Sequence changes in an antibody Fv and their predicted effect on binding to a Colletotrichum LysM domain-containing protein

The target was a LysM domain-containing protein from the fungus Colletotrichum, and the binder was an antibody Fv with a heavy chain (HC) and a light chain (LC). Residues are numbered sequentially along each chain.

Target sequence: MAPPSSHHEQNRPLPRHPPPDMTTTTAAGAGATPSPIQDGMVANCVAFYLVRSGDGCWAISDAKGIALDDFYGWNPAVKTDCTGLQANVYVCVGVAFSK

Starting design: VH: QVQLVQSGAEVKKPGASVKVSCKASGYTFTSYWIHWVRQAPGQGLEWMGNIYHYTGYTNYAEKFKNRVTMTRDTSISTAYMELSRLRSDDTAVYYCARLRPLSPDIYWGQGTLVTVSS VL: DIVMTQSPLSLPVTPGEPASISCRSSQNFVDSEGIYALEWYLQKPGQSPQLLIYKVSNRASGVPDRFSGSGSGTDFTLKISRVEAEDVGVYYCFQHLRTPATFGQGTKVEIK

Here is the predicted structure of the unmutated complex.
Amino acid sequence: MAPPSSHHEQNRPLPRHPPPDMTTTTAAGAGATPSPIQDGMVANCVAFYLVRSGDGCWAISDAKGIALDDFYGWNPAVKTDCTGLQANVYVCVGVAFSK
Amino acid sequence: QVQLVQSGAEVKKPGASVKVSCKASGYTFTSYWIHWVRQAPGQGLEWMGNIYHYTGYTNYAEKFKNRVTMTRDTSISTAYMELSRLRSDDTAVYYCARLRPLSPDIYWGQGTLVTVSS
Amino acid sequence: DIVMTQSPLSLPVTPGEPASISCRSSQNFVDSEGIYALEWYLQKPGQSPQLLIYKVSNRASGVPDRFSGSGSGTDFTLKISRVEAEDVGVYYCFQHLRTPATFGQGTKVEIK
């Protein structure tokens, strides 16, 4: 049995939430943006992901079913080599489509 | 099915500007990067910069950043590259391309010859 | 800037024989996930470049299996197991995950 002092063991009877590591956050209500967000994120972002320590831009993009270069276009401060990706900051993983 | 069609060849004098267009067709949405690459006669390929078609965000190679402007018109799916203060060593074929990292989803325009001569 | 250096710059080959082109980068451009956005292009005379290899070793659709790519760190290689007449042109390596994106100088492959 996992040690009872584990945060996750003691807090896991019936989960009320999915495991957090790749959960997409959509805007709650129109126009709501979670905080904090990556600087320079596109204004029309509607889907957000809270970056975790150790995440990579390809892994995020692949898990979300988005092209890597779109991820970089929506989140320009991340840079195209992913050096600007910040843990514990939201990045954009979906935008409202152009009409 | 996806095509990038560029404007026709141009002849310019030193000191002038040129604006090359690149029309995309066969796309289902506006989220893509367009890259501009040039090739002087007998020389290799040289990356000039790119533009994210959706937002207009640009990255320029340092060599060109003071003379190049990349723009787009989303209503007609067209990207533009304008190079100012032309000199004879700007004579080249200018390509637009959709270059997706880590993906075979790659398309090149046919190229536009720009000749700079007095 | 990442400088991509190809060798040789000129490669005369006899049809049916193998060819190998080296591409060395001035610094390791691997991302934090162990991935290289390293591509190989062929530009045939009078044509736009065409993609041969992406992500170091993946052939683009329609590219014959005589083309293969390999490498890591700063050293990458394109191999042609048996050169055919249609393979004549200039080969470029290219990285475009780091800004500015950069090409190698090109390797001109000719039939001798």

The structures and the effects on binding reported here were all computed, by a structure prediction model that scored each interface; none was measured.

The first variant carried the mutation HC R100->I. Put simply, the mutation was predicted to make this binder stick to the target less tightly, so the starting design remained the parent. R100 lies in CDR-H3, where its side chain rested against target D69 and formed salt bridges with target D69 and D70. The model did not settle on a position for I100, so its own contacts cannot be read. Isoleucine has no charge, and losing the pairing with two acidic residues probably accounts for the drop.

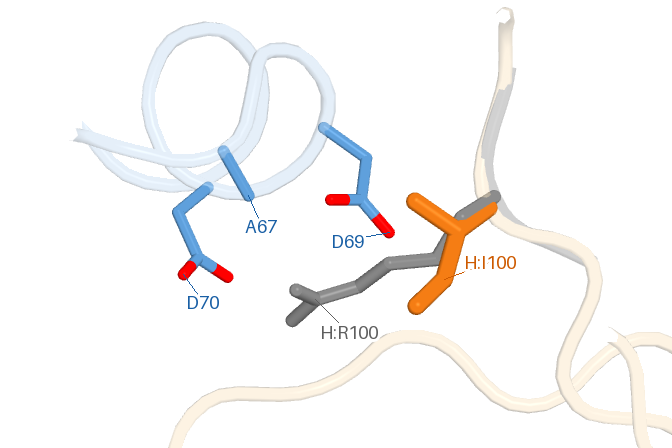
HC R100->I near target A67, D69 and D70, with the old side chain in gray, the new one in orange and the target in blue; the variant is laid onto the earlier design's pose. Here and below, any dashes link polar atoms that lie close in one sampled model; some don't hold up in repeat predictions, and the text doesn't count them.

The second variant carried HC P101->F, one position further along CDR-H3. Predicted binding of this binder to the target, given P101->F, rose, and the variant became the parent. P101 had only touched target D69. F101 kept that contact, added target Y72 and T80, and formed a hydrogen bond from its own backbone to D69. The pose shifted: HC T55 gained contact with target V42, while HC L102 lost target L68 and LC T99 lost its hydrogen bond to T80. A likely reason for the gain is that the larger aromatic ring covered more of the target, including the ring of Y72.

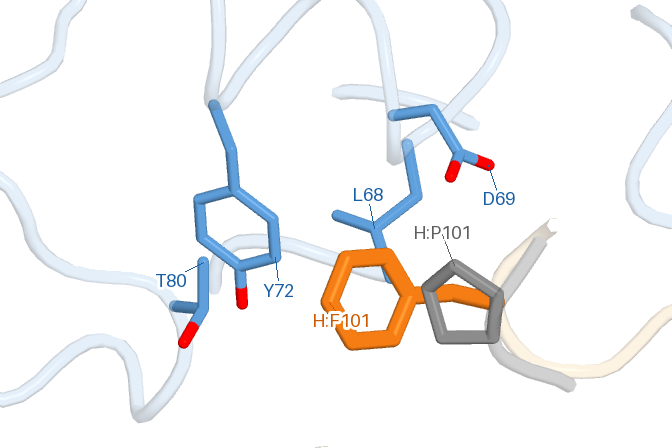
HC P101->F near target L68, D69, Y72 and T80, with the old binder laid onto the new pose.

The third variant combined HC Y52->L, LC E33->Y and LC R98->Y. With all three applied, contact with the target was expected to weaken greatly, and the parent was kept. In the parent, HC Y52 in CDR-H2 hydrogen-bonded to target D70 and W74 and lay against G73 and W74. LC E33 in CDR-L1 hydrogen-bonded through its side chain to the backbone of C57, W58 and A59, and LC R98 in CDR-L3 formed a salt bridge with D81. None of the three replacements was placed reliably. Leucine cannot hydrogen-bond through its side chain and tyrosine carries neither charge, so several polar contacts were probably lost together, but this variant cannot divide the blame.

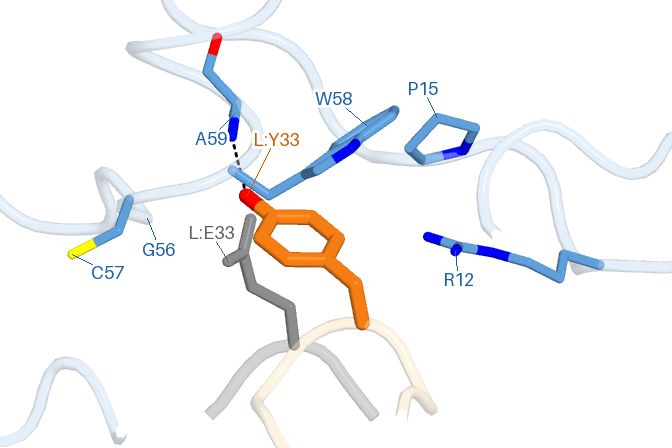
LC E33->Y near target G56, C57, W58 and A59.

The fourth variant carried LC D31->F/Y54->Q. Introduced into this binder, the pair was predicted to be a severe setback for binding, and the parent stayed in place. D31, in CDR-L1, had made only marginal contact with target D81, and Y54, in the framework, had no steady contact with the target. The model was unsure where either new side chain would sit. The few contacts at stake do not explain so large a loss, and the two mutations were not separated.

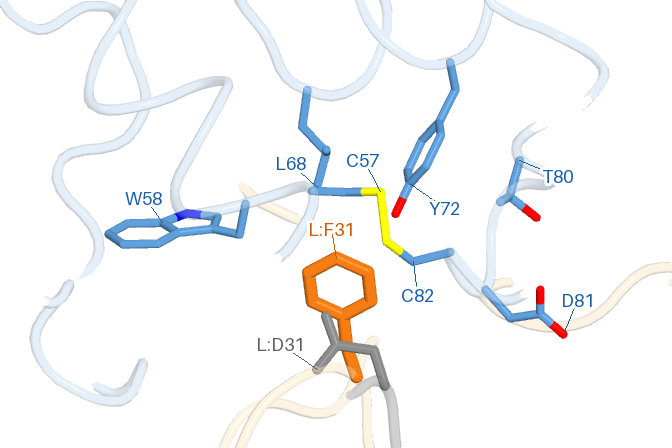
LC D31->F near target W58, L68, Y72 and D81, with the variant laid onto the earlier design's pose.

The fifth variant carried HC Y52->L alone. Put simply, the mutation was predicted to make this binder stick to the target far less tightly, and the parent did not change. This isolated one member of the earlier triple variant and showed that it was enough for a large predicted loss by itself. Y52 had joined hydrogen bonds to target D70 and W74 with contact against G73 and W74. L52 had no dependable position in the model, but it is hydrophobic and could not have replaced those hydrogen bonds, which is the probable cause.

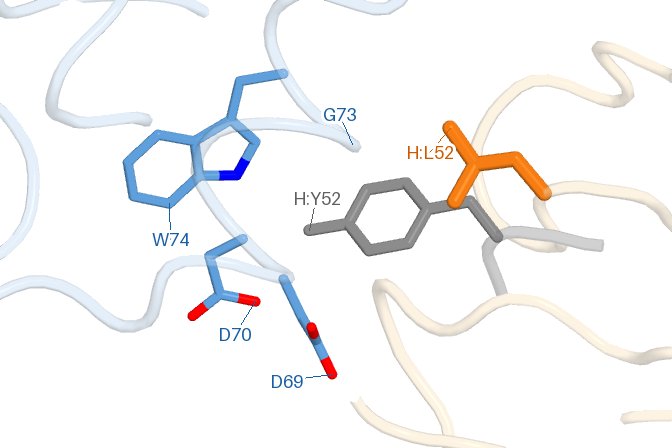
HC Y52->L near target D69, D70, G73 and W74.

The sixth variant carried LC I35->Y/L97->N. Predicted binding of this binder to the target, given the pair, rose sharply, and the variant became the parent. I35, in CDR-L1, had rested against target W58, and Y35 did the same. At position 97, in CDR-L3, the backbone hydrogen bonds to T80 and D81 were retained, although the side chain no longer lay against D81. After a shift in pose, HC Y52 also touched D70, LC D31 touched D81, and the backbone of LC S32 hydrogen-bonded to that of D81. Tyrosine offers an aromatic ring to W58, and asparagine is more at home than leucine in polar surroundings; either could have helped, and the pair does not show which mattered more.

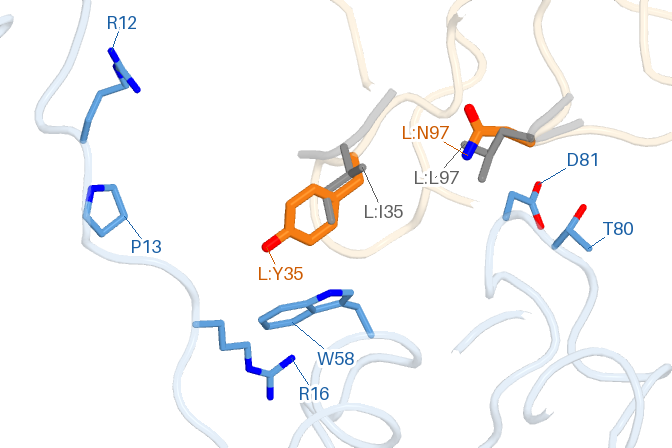
LC I35->Y and L97->N near target W58, T80 and D81.

The seventh variant carried HC Y52->A. When this mutation was applied, contact with the target was expected to weaken greatly, and the parent was retained. Here the model did place the new residue, and A52 had no steady contact with the target, so the hydrogen bonds to D70 and W74 were gone. The pose moved as well: HC W33 lost its contacts with D69, and HC S31 gained only a contact with D70. Alanine is probably too small and too nonpolar to do the work of tyrosine here.

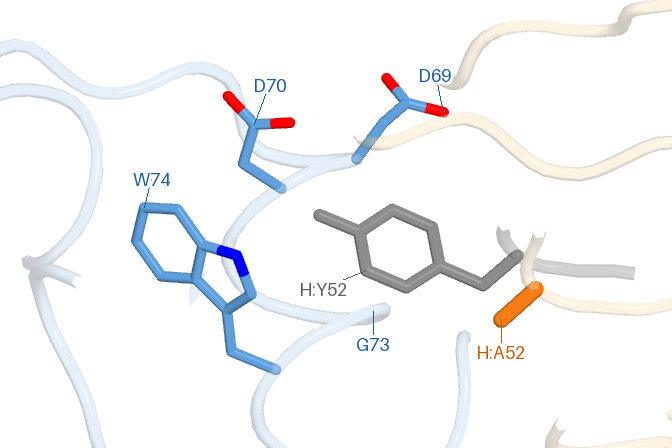
HC Y52->A near target D69, D70, G73 and W74.

The eighth variant carried HC R100->L. Introduced into this binder, the mutation was predicted to be a severe setback for binding, and the parent stood. In this parent, R100 rested against target D69 and formed a salt bridge with it. L100 could not be placed with confidence. As with isoleucine at this position, the loss of positive charge beside an acidic residue is the likeliest explanation.

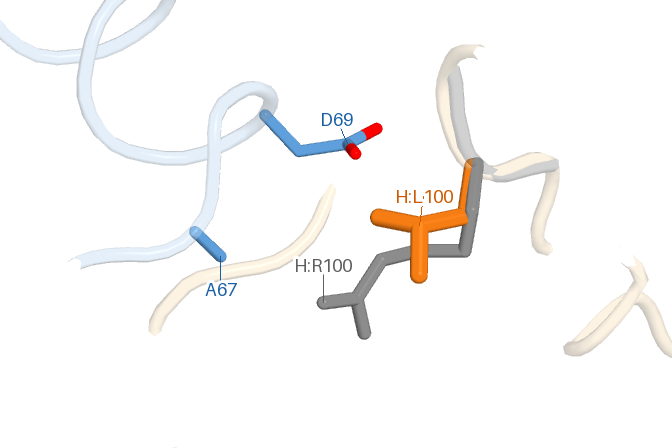
HC R100->L near target A67 and D69, with the variant laid onto the earlier design's pose.

The ninth variant combined HC S31->D with LC D31->Q. Put simply, the pair was predicted to make this binder stick to the target less tightly, and the parent was unchanged. HC residue 31, in CDR-H1, made slight contact with target D70 both before and after. LC D31 had touched D81, whereas Q31 had no steady contact. The pose shifted, bringing HC L102 onto W58 and LC Y35 onto L68, but HC Y52 lost its contacts with D70 and HC Y54 lost V95. A second negative charge near D70 may have been unfavorable, though the share of each mutation is unknown.

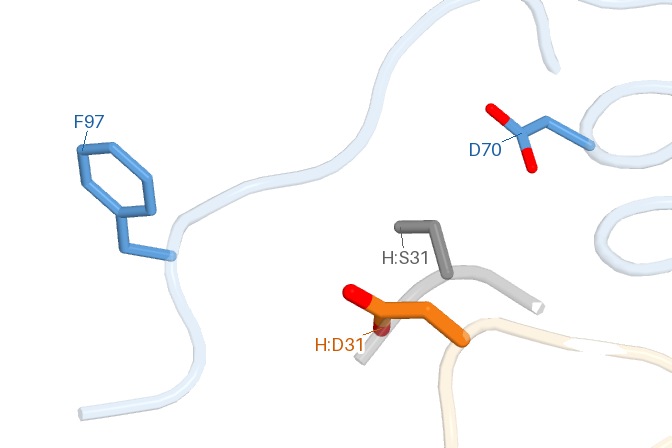
HC S31->D near target D70 and F97.

The tenth variant carried HC I34->M/H53->F/L99->V. Predicted binding of this binder to the target, given these three mutations, rose, and the variant became the parent. Positions 34 (CDR-H1) and 53 (CDR-H2) had no steady contact with the target before or after, and position 99 (CDR-H3) only grazed D69 in both cases. The one gain was indirect: after a shift in pose, HC W33 also lay against target Y72. The mutations may have acted by adjusting the loops, but the contacts do not establish this or single out any of the three.

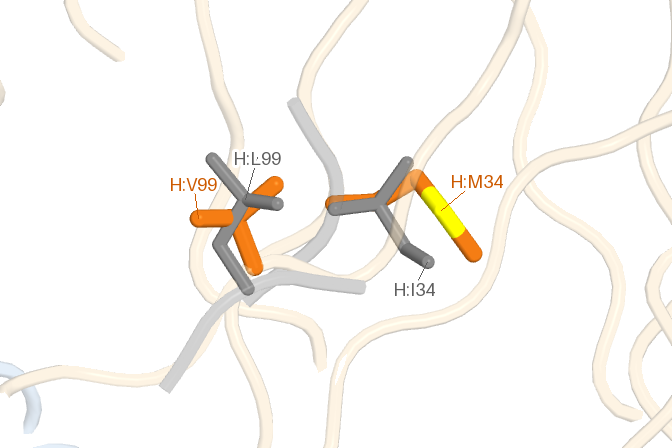
HC L99->V and I34->M, with no target residue close enough to be drawn.

The eleventh variant combined HC T55->S/Y57->V with LC E33->Y. With all three applied, contact with the target was expected to weaken greatly, and the parent was kept. T55 and Y57, both in CDR-H2, had touched target V42 and P76 respectively, while LC E33 held the backbone of C57, W58 and A59 through hydrogen bonds. No replacement had a trustworthy position. Both heavy-chain side chains became smaller and the light chain lost a negative charge; any of these changes could have contributed.

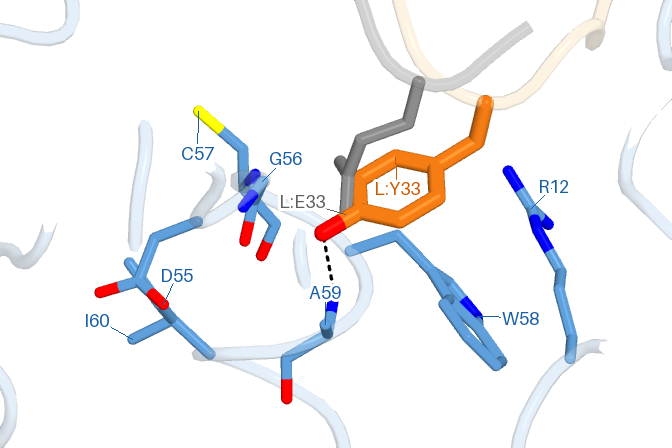
LC E33->Y near target G56, C57, W58 and A59.

The twelfth variant combined HC Y52->F with LC E33->D. Introduced into this binder, the pair was predicted to be a severe setback for binding, and the parent remained. F52 still lay against D70 and G73 and gained D69, but it lost contact with W74 and both hydrogen bonds. LC D33 kept the hydrogen bonds to the target backbone and gave up only its contact with C57. HC Y54 also lost its packing against N44. Phenylalanine is tyrosine without the hydroxyl group, so the missing hydrogen bonds are a plausible cause, although the shorter acid was not tested separately.

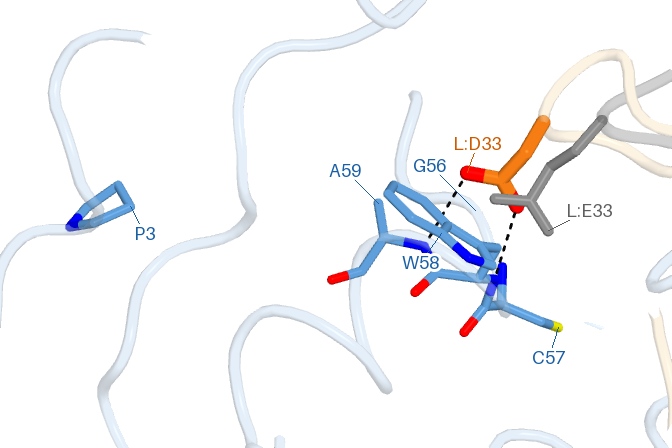
LC E33->D near target G56, C57, W58 and A59.

The thirteenth variant combined HC T55->F/Y57->I with LC Y36->Q. Put simply, the three mutations were predicted to make this binder stick to the target far less tightly, and the parent was unchanged. F55 reached more of the target than T55 had, touching N44, W74 and V95 as well as V42. I57 stayed against P76, and LC residue 36 had no steady contact in either form. The pose shifted and HC Y54 lost its packing against N44. That modest loss does not account for the size of the drop, and the added contact at position 55 did not prevent it.

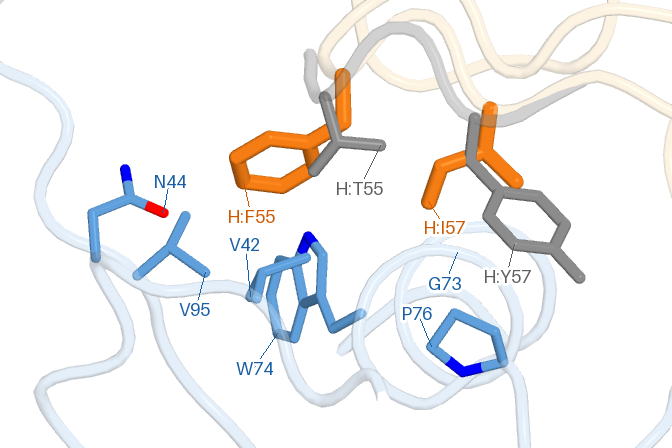
HC T55->F and Y57->I near target V42, N44, W74, P76 and V95.

The fourteenth variant carried LC N97->G. Predicted binding of this binder to the target, given this mutation, dropped sharply, and the parent was retained. The backbone hydrogen bonds to T80 and D81 survived, and the only listed loss was the contact between HC W33 and Y72. Glycine has no side chain and makes a loop more flexible, so N97 may have helped to hold the loop in shape, but the contacts do not prove it.

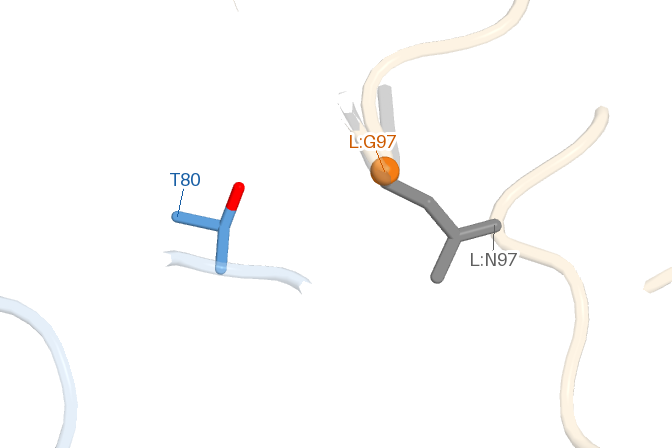
LC N97->G near target T80.

The fifteenth variant combined HC Y54->S with LC Y35->S. With both applied, contact with the target was expected to weaken greatly, and the parent stood. Y54, in CDR-H2, had hydrogen-bonded to N44 and to the backbone of A96 while lying against N44 and V95; LC Y35 had rested on W58. Neither serine kept a steady contact, and HC W33 and T55 lost contacts too. Serine is probably too small to replace either aromatic ring, though the two losses cannot be weighed separately.

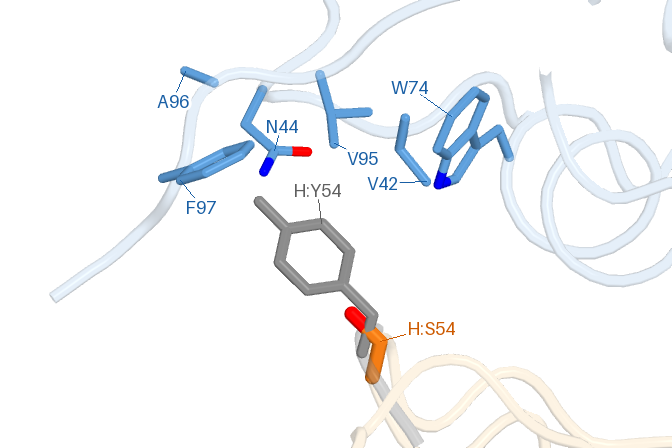
HC Y54->S near target V42, N44, W74, V95 and A96.

The best design overall was therefore the parent set by the tenth variant. It carried HC I34->M/H53->F/L99->V/P101->F and LC I35->Y/L97->N, and was predicted to bind far more tightly than the starting design.

Final design: VH: QVQLVQSGAEVKKPGASVKVSCKASGYTFTSYWMHWVRQAPGQGLEWMGNIYFYTGYTNYAEKFKNRVTMTRDTSISTAYMELSRLRSDDTAVYYCARVRFLSPDIYWGQGTLVTVSS VL: DIVMTQSPLSLPVTPGEPASISCRSSQNFVDSEGYYALEWYLQKPGQSPQLLIYKVSNRASGVPDRFSGSGSGTDFTLKISRVEAEDVGVYYCFQHNRTPATFGQGTKVEIK

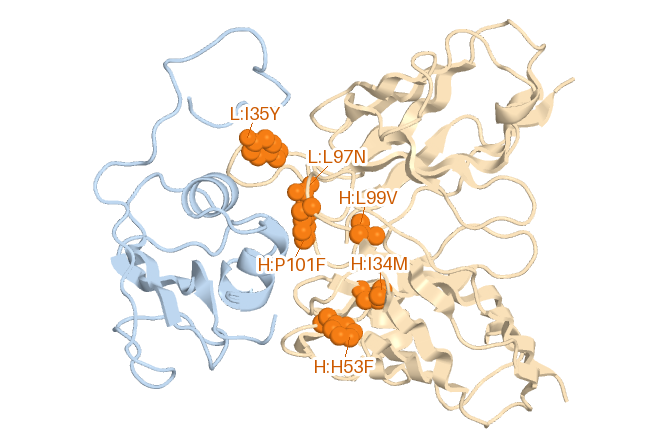
The whole final complex, with the target in pale blue, the binder in pale orange and the side chains that differ from the start as orange spheres.

Taken together, the predictions favor a binder that answers the acidic and aromatic surface of this target with matched charge, hydrogen bonding and aromatic rings. The clearest requirement was tyrosine at HC 52, facing D70, G73 and W74: leucine and alanine each failed alone, and phenylalanine failed alongside another mutation. HC 100 called for a positive charge beside D69, and both uncharged aliphatic replacements lost ground. At HC 101, a large aromatic side chain was favored over proline. LC 97 favored asparagine over glycine, even though the backbone hydrogen bonds were the same; its advantage over leucine was seen only together with I35->Y.

Other lessons are less certain because mutations came together. Tyrosine at HC 54 and LC 35 appears useful for reaching N44, V95 and A96, and W58, respectively. An acid at LC 33 suits the backbone of C57, W58 and A59, and arginine at LC 98 suits D81. HC W33, which met D69, Y72 and G73, was never varied. The predictions advise against removing charge or hydrogen-bonding groups at these contacts, and against adding negative charge near D70. They also caution that extra contact alone, as with phenylalanine at HC 55, is no assurance of tighter predicted binding.